# Minibinder variants against an OmpH family outer membrane protein

The target is an OmpH family outer membrane protein from Alphaproteobacteria.

Target sequence: MMKYVFVYFSVMVSACSVLAQEKAEVQALRVCVANLDGIQKPYREKIEDQLAHIAEGFKGEFSTLEASLKKEKSELDAIKQKLQENPKTPEPEGFQQRLKTFEKNVQEALKKEENKRQVLQQMVADVEMKFSEALKEALKEVSNQEGYHLILPRGGVLEAKQSLDCTAQVESRLSLKNDMIFDALKVKNG

Starting binder: MSRSSYFKQVYKILLLLKEEAREKLAEFIRENDVTDEEVERFEELFDIFFGEGGFGSFRDFRPFR

A model of the two together, with the target as the first chain:
Amino acid sequence: MMKYVFVYFSVMVSACSVLAQEKAEVQALRVCVANLDGIQKPYREKIEDQLAHIAEGFKGEFSTLEASLKKEKSELDAIKQKLQENPKTPEPEGFQQRLKTFEKNVQEALKKEENKRQVLQQMVADVEMKFSEALKEALKEVSNQEGYHLILPRGGVLEAKQSLDCTAQVESRLSLKNDMIFDALKVKNG
Amino acid sequence: MSRSSYFKQVYKILLLLKEEAREKLAEFIRENDVTDEEVERFEELFDIFFGEGGFGSFRDFRPFR
Repeated sequence: MMKYVFVYFSVMVSACSVLAQEKAEVQALRVCVANLDGIQKPYREKIEDQLAHIAEGFKGEFSTLEASLKKEKSELDAIKQKLQENPKTPEPEGFQQRLKTFEKNVQEALKKEENKRQVLQQMVADVEMKFSEALKEALKEVSNQEGYHLILPRGGVLEAKQSLDCTAQVESRLSLKNDMIFDALKVKNG
Repeated sequence: MSRSSYFKQVYKILLLLKEEAREKLAEFIRENDVTDEEVERFEELFDIFFGEGGFGSFRDFRPFR
């Protein structure tokens, strides 16, 4: 009789201990809220400005070449008009070679323009990828350092206490990656 | 579409041929919630890319067609 009462008491005490331990294991959900739009805005603005600056530089290169081509075209057109107005006028020496050289120079200008456009296309793709990766890494590092289980975008939250705000922590971590992000916008020979 | 993705879409448009870019940018502005300030910026960028000496400058030099 005594043996079975002691066994039942031990089982009941053990069950209570397990329940208390399970309750303690669920206590510490750590969540923060980050203003991701505010974090991204200064990066978007700087990226836009640097891409515009690069395009403006290409425009300077094209402008010089355009001026040269305009002058040669005007001279060739004037010669051709004179030949059409008076069919007995002999062709200037080397006129056909000048025409062929001009056509070649136009094709080279078109190719240079296309190559520069492709450079900008690659830069846009690269900087978008680098920024996305940098932000993801910054979020992960803040989560690991602070022990956050969740980081929520502020745009998805109706109300949160200021004590939950981790915007500055994400901004600080992201700023360590600025060189990696903006290296994508350096003009490269290739 | 979020405002952070406008940058990506507009720069994709600006890297098209000029007439296609003009049409697509106008379409983008109509189809999205674009502020007057953003419209002014996108038009400024368009002029940077396609204005005097910009992309498309050489297509009219094909002589003697």

Every structure and binding outcome here is a computed prediction, and nothing has been measured.

1. The first variant makes L15Y and L17Y in the starting binder, the incumbent against which it is compared. L15, in helix 1, rests against target R117, L120 and Q121 and hydrogen-bonds to R117 through backbone, while loop residue L17 only grazes R117. With both substitutions, the predicted verdict for binding is impairment. The variant has no reliable placement on the target. Tyrosine may be too bulky for the site at 15, but the two effects cannot be separated.

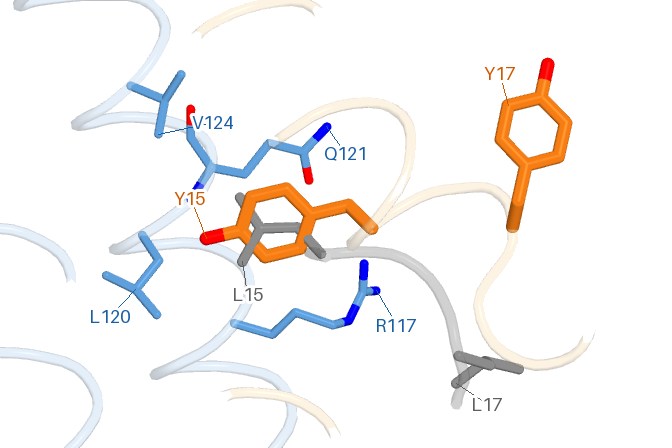
L15Y and L17Y near target R117, L120, Q121 and V124, with old side chains in gray, new ones in orange and target residues in blue. Dashes in these pictures mark polar contacts in a single prediction; a bond that most other predictions lack is treated as absent in the text.

2. G54P changes a binder loop glycine that lightly touches target K59, F62 and E113. Introduced into this binder, it greatly impairs predicted binding, and no dependable bound structure emerges. Glycine allows backbone angles that proline forbids, so the loop may lose the shape that presents its neighbor F55 to the target.

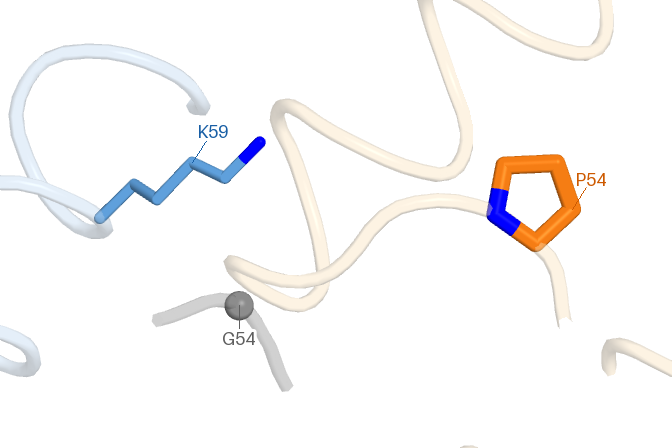
G54P near target K59, with the variant laid onto the earlier design's pose.

3. G56N and F58I come together. Binder G56 makes a backbone hydrogen bond to target E113, and binder F58, in helix 4, lies among target F62, L65, E66, L69, A109, L110 and E113. Against the incumbent, the pair is predicted to be worse. Its position on the target is uncertain. Asparagine could strain the loop, or beta-branched isoleucine could fit the helix and pocket poorly.

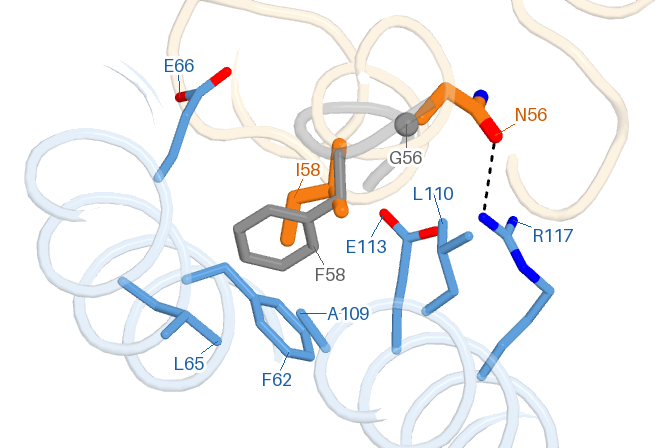
F58I and G56N with target F62, L65, E66, A109, L110, E113 and R117.

4. D60S and F61E both fall in binder helix 4. D60 brushes target K73, whereas F61 sits against target E66, L69, K70, K73, F102 and V106. As far as predicted binding goes, the combination is strongly detrimental, leaving no trustworthy pose. Putting a charge in place of a ring that covers hydrophobic surface is the likelier cause, although F61E is not tested alone.

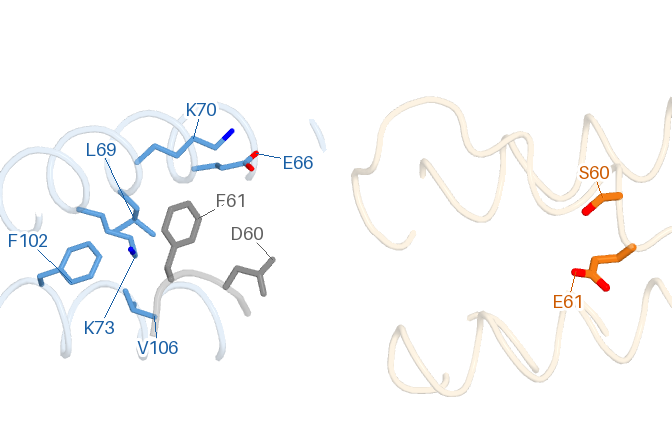
F61E and D60S, overlaid on the earlier pose, with target E66, L69, K70, K73, F102 and V106.

5. L16F and R62L alter two binder loop positions. L16 makes slight contact with target R117, and R62 has no consistent partner. Edited this way, the binder is expected to bind much less strongly. No convincing complex is found, and the sparse original contacts do not explain why.

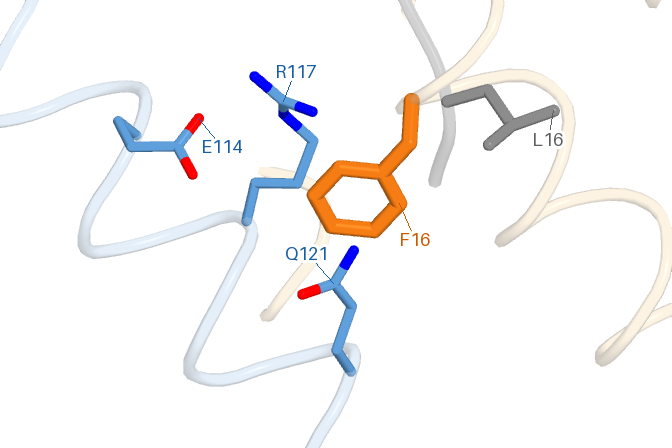
L16F, overlaid on the earlier pose, with target E114, R117 and Q121.

6. L17P is paired with F58L, replacing the binder leucine that grazes target R117 and the ring in the pocket between target F62 and L110. The variant's predicted affinity is roughly maintained, and the incumbent stays. P17 still grazes R117, while L58 touches only target L65, E66 and A109. Binder F61 loses target F102, and binder R41 gains a salt bridge to target E48. Leucine seems to preserve enough hydrophobic contact, so a ring at 58 may be dispensable.

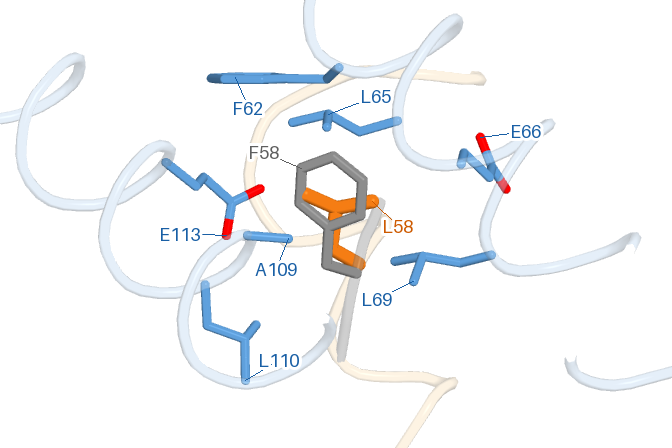
F58L with target F62, L65, E66, L69, A109, L110 and E113.

7. This variant carries F7Q and L16M. Binder F7, in helix 1, leans on target R44, I47, E48, L51 and V127, and L16 skims R117. If both are introduced, the computed verdict is severe impairment, with no well-defined binding position. Losing the ring's packing is a plausible cause. However, both variants that change L16 fare badly, so that leucine may matter more than its contacts suggest.

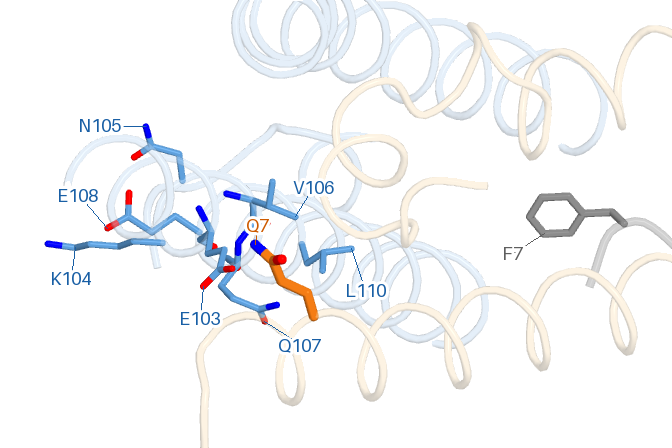
F7Q, overlaid on the earlier pose, with target residues E103 through E108 and L110.

8. F7H and K8I replace the same binder phenylalanine and the adjacent lysine, which lies against target E128. Together they have little effect on predicted binding and are not kept. H7 retains contact with target E48 and hydrogen-bonds to it, while I8 only brushes target R44, I47 and E128. Binder K12 gains a salt bridge to E128, and binder S4 and L15 gain backbone hydrogen bonds to target R44 and Q121, respectively. These polar contacts may offset the reduced packing at 7 and the separation of binder F49 from target L120.

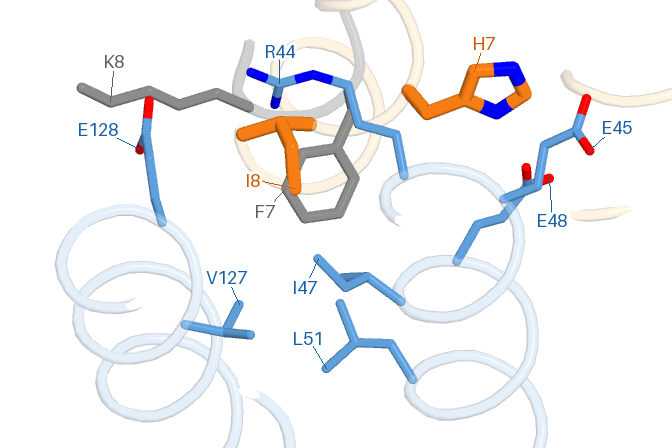
F7H and K8I with target R44, E45, I47, E48, L51, V127 and E128.

9. P63K replaces a binder loop proline that rests on target E103. Relative to the incumbent, it is predicted to be about equivalent and is set aside. K63 finds no lasting partner, binder I48 picks up target E56, and binder F61 loses target F102. The proline's contact probably contributes little.

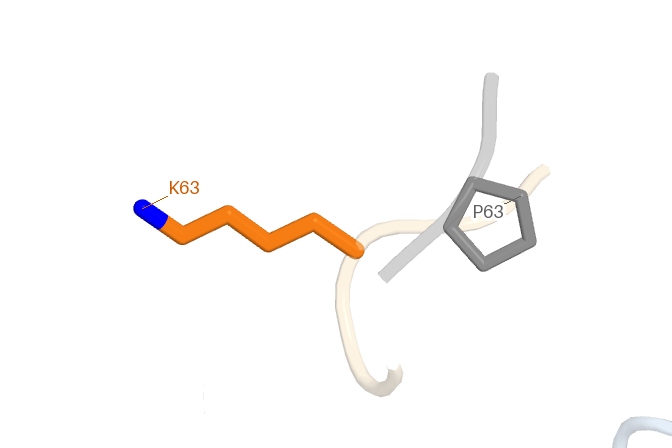
P63K, with the old binder laid onto the new pose and no target residue close enough to be drawn.

10. S4M and K8F both lie in binder helix 1, where S4 lightly touches target Q40 and R44, and K8 lies against target E128. For predicted binding, the pair is highly beneficial, and the variant becomes the incumbent. M4 reaches target Y43, R44 and F131, and F8 covers target I47, V127 and E128. Binder F7 loses target L51, and binder F49 loses target L120. The K12–E128 and R41–E48 salt bridges and the L15–Q121 hydrogen bond (binder residue first) also form, but each has appeared before without a benefit. The gain therefore more likely comes from larger nonpolar side chains covering a hydrophobic patch, though neither substitution can be credited alone.

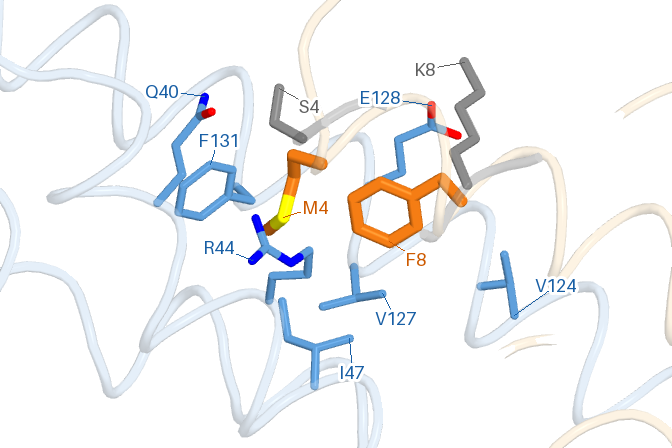
S4M and K8F with target Q40, R44, I47, V124, V127, E128 and F131.

11. R59E and D60E change binder helix 4 residues that make only glancing contact with target L110 and K73, respectively. With these substitutions, the binder is expected to bind more strongly, and both are carried forward. The contacts do not readily explain this. E59 lies near target E113 and E60 near target E66, both like-charge pairings, and binder F64 leaves target K73, L76 and D77. Binder R62 does settle against target L110, so a rearrangement of the binder's tail may contribute.

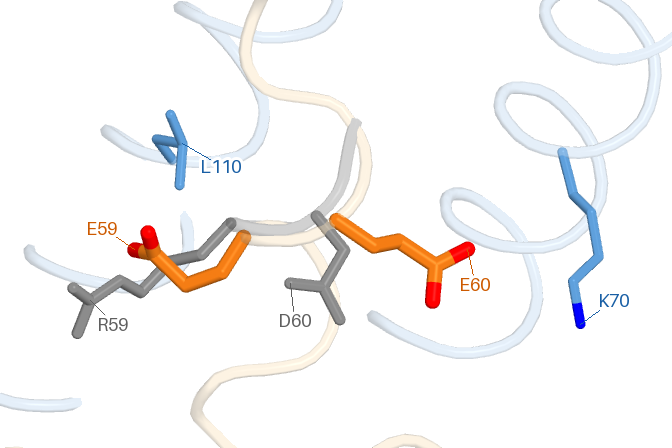
D60E and R59E with target K70 and L110.

12. Y11M replaces a binder helix 1 tyrosine that contacts target E48, L51 and V124 and hydrogen-bonds to the E48 backbone. Predicted affinity increases, making this variant the incumbent. M11 keeps L51 and V124 but gives up E48. Binder R41 gains a salt bridge to target D49, binder I48 meets target A52, and binder F55 meets target F58. Flexible, nonpolar methionine probably suits this hydrophobic spot and lets the surrounding interface settle, outweighing the lost hydrogen bond.

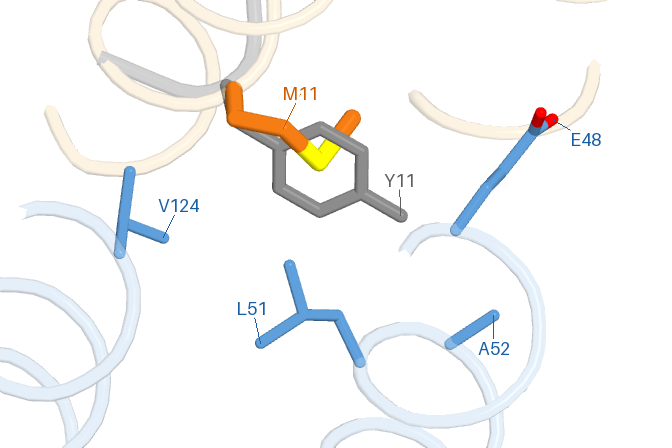
Y11M with target E48, L51, A52 and V124.

13. G54P is now combined with R65S. Binder G54 skims target K59, F62 and E113, and the terminal R65 has no regular contact. The predicted verdict is a large impairment. P54 presses against target F58, K59 and F62, while S65 stays free. Binder I48 loses its backbone hydrogen bond to K59, and binder F55 loses target F58. Since G54P is also harmful alone, loop distortion by proline is the likely cause, despite its closer packing.

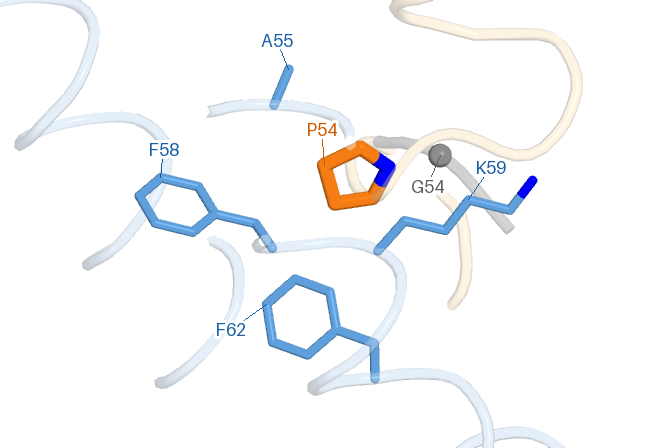
G54P with target A55, F58, K59 and F62.

14. F7R and F55H replace two binder rings. F7 rests on target R44, I47 and E48, and loop residue F55 sits among target F58, F62, E113, K116, R117 and L120. Together, the substitutions sharply impair predicted binding, and the binder cannot be placed reliably. Arginine may be repelled by R44, and histidine may be too polar for the site at 55. Either could account for the loss.

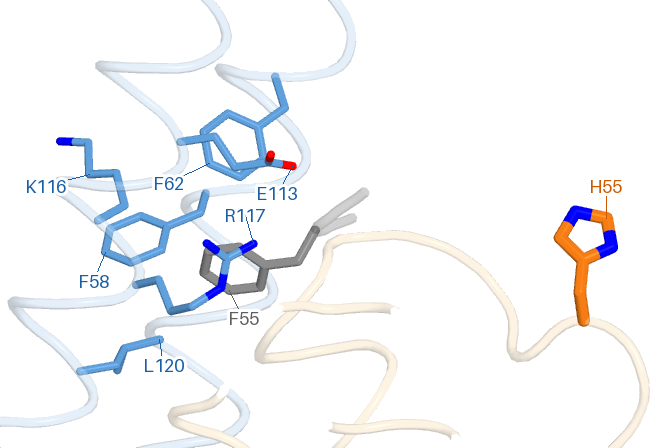
F55H, overlaid on the earlier pose, with target F58, F62, E113, K116, R117 and L120.

15. F49I and F64M replace binder F49, which touches target A55 from helix 3, and F64, which by now has no stable contact. Against the incumbent, predicted binding is about equivalent, so neither is kept. I49 grazes target A55 and K59, and M64 remains unengaged. Neither ring appears essential.

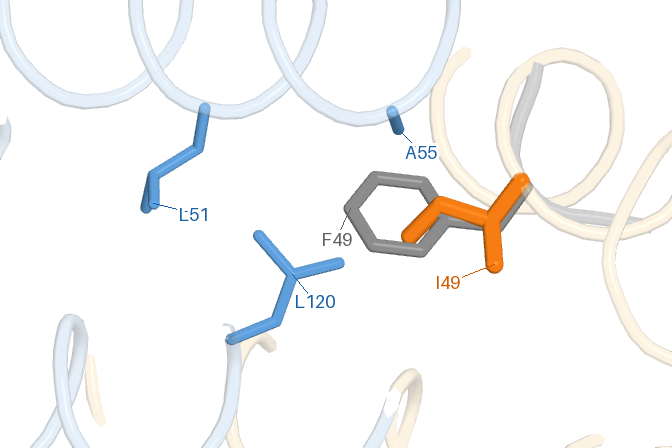
F49I with target L51, A55 and L120.

The best design overall is variant 12, which carries S4M, K8F, Y11M, R59E and D60E. It is predicted to bind far better than the starting binder, with a confidently modelled interface.

Final binder: MSRMSYFFQVMKILLLLKEEAREKLAEFIRENDVTDEEVERFEELFDIFFGEGGFGSFEEFRPFR

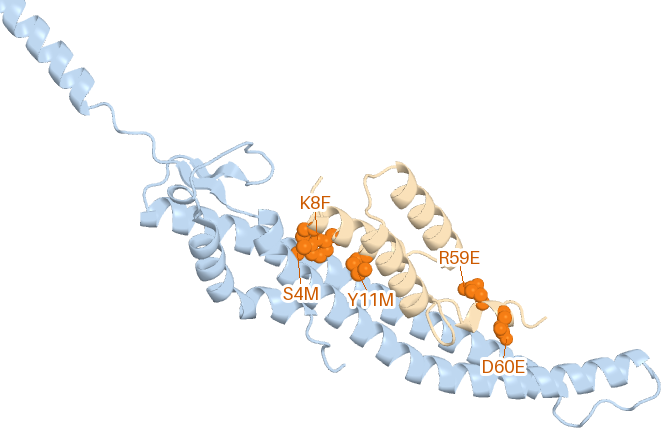
The whole final complex, with the target in pale blue, the binder in pale orange and side chains that differ from the start as orange spheres.

The predictions favor a binder that lays hydrophobic side chains along the target's helices. In binder helix 1, this means methionine at 4 and phenylalanine at 8 over target Y43, I47, V127 and F131, methionine at 11 on target L51 and V124, and leucine at 15 by target L120. Position 7 holds up with phenylalanine, or with histidine alongside K8I. Binder K12 and R41 complement target E128, E48 and D49 with positive charge.

Further along, the favored design keeps binder F55 near target F62 and L120, phenylalanine or leucine at 58 by target L65 and A109, and F61 against target L69 and V106. Glutamates at 59 and 60 are favored as a pair, for unclear reasons, while 17, 49, 63 and 64 tolerate some change. The clearest thing to avoid is proline in place of G54. The predictions also argue against charged or polar replacements for F55 and F61, glutamine or arginine at 7, and changes to L15, L16 or G56, although each of these is seen only alongside another substitution.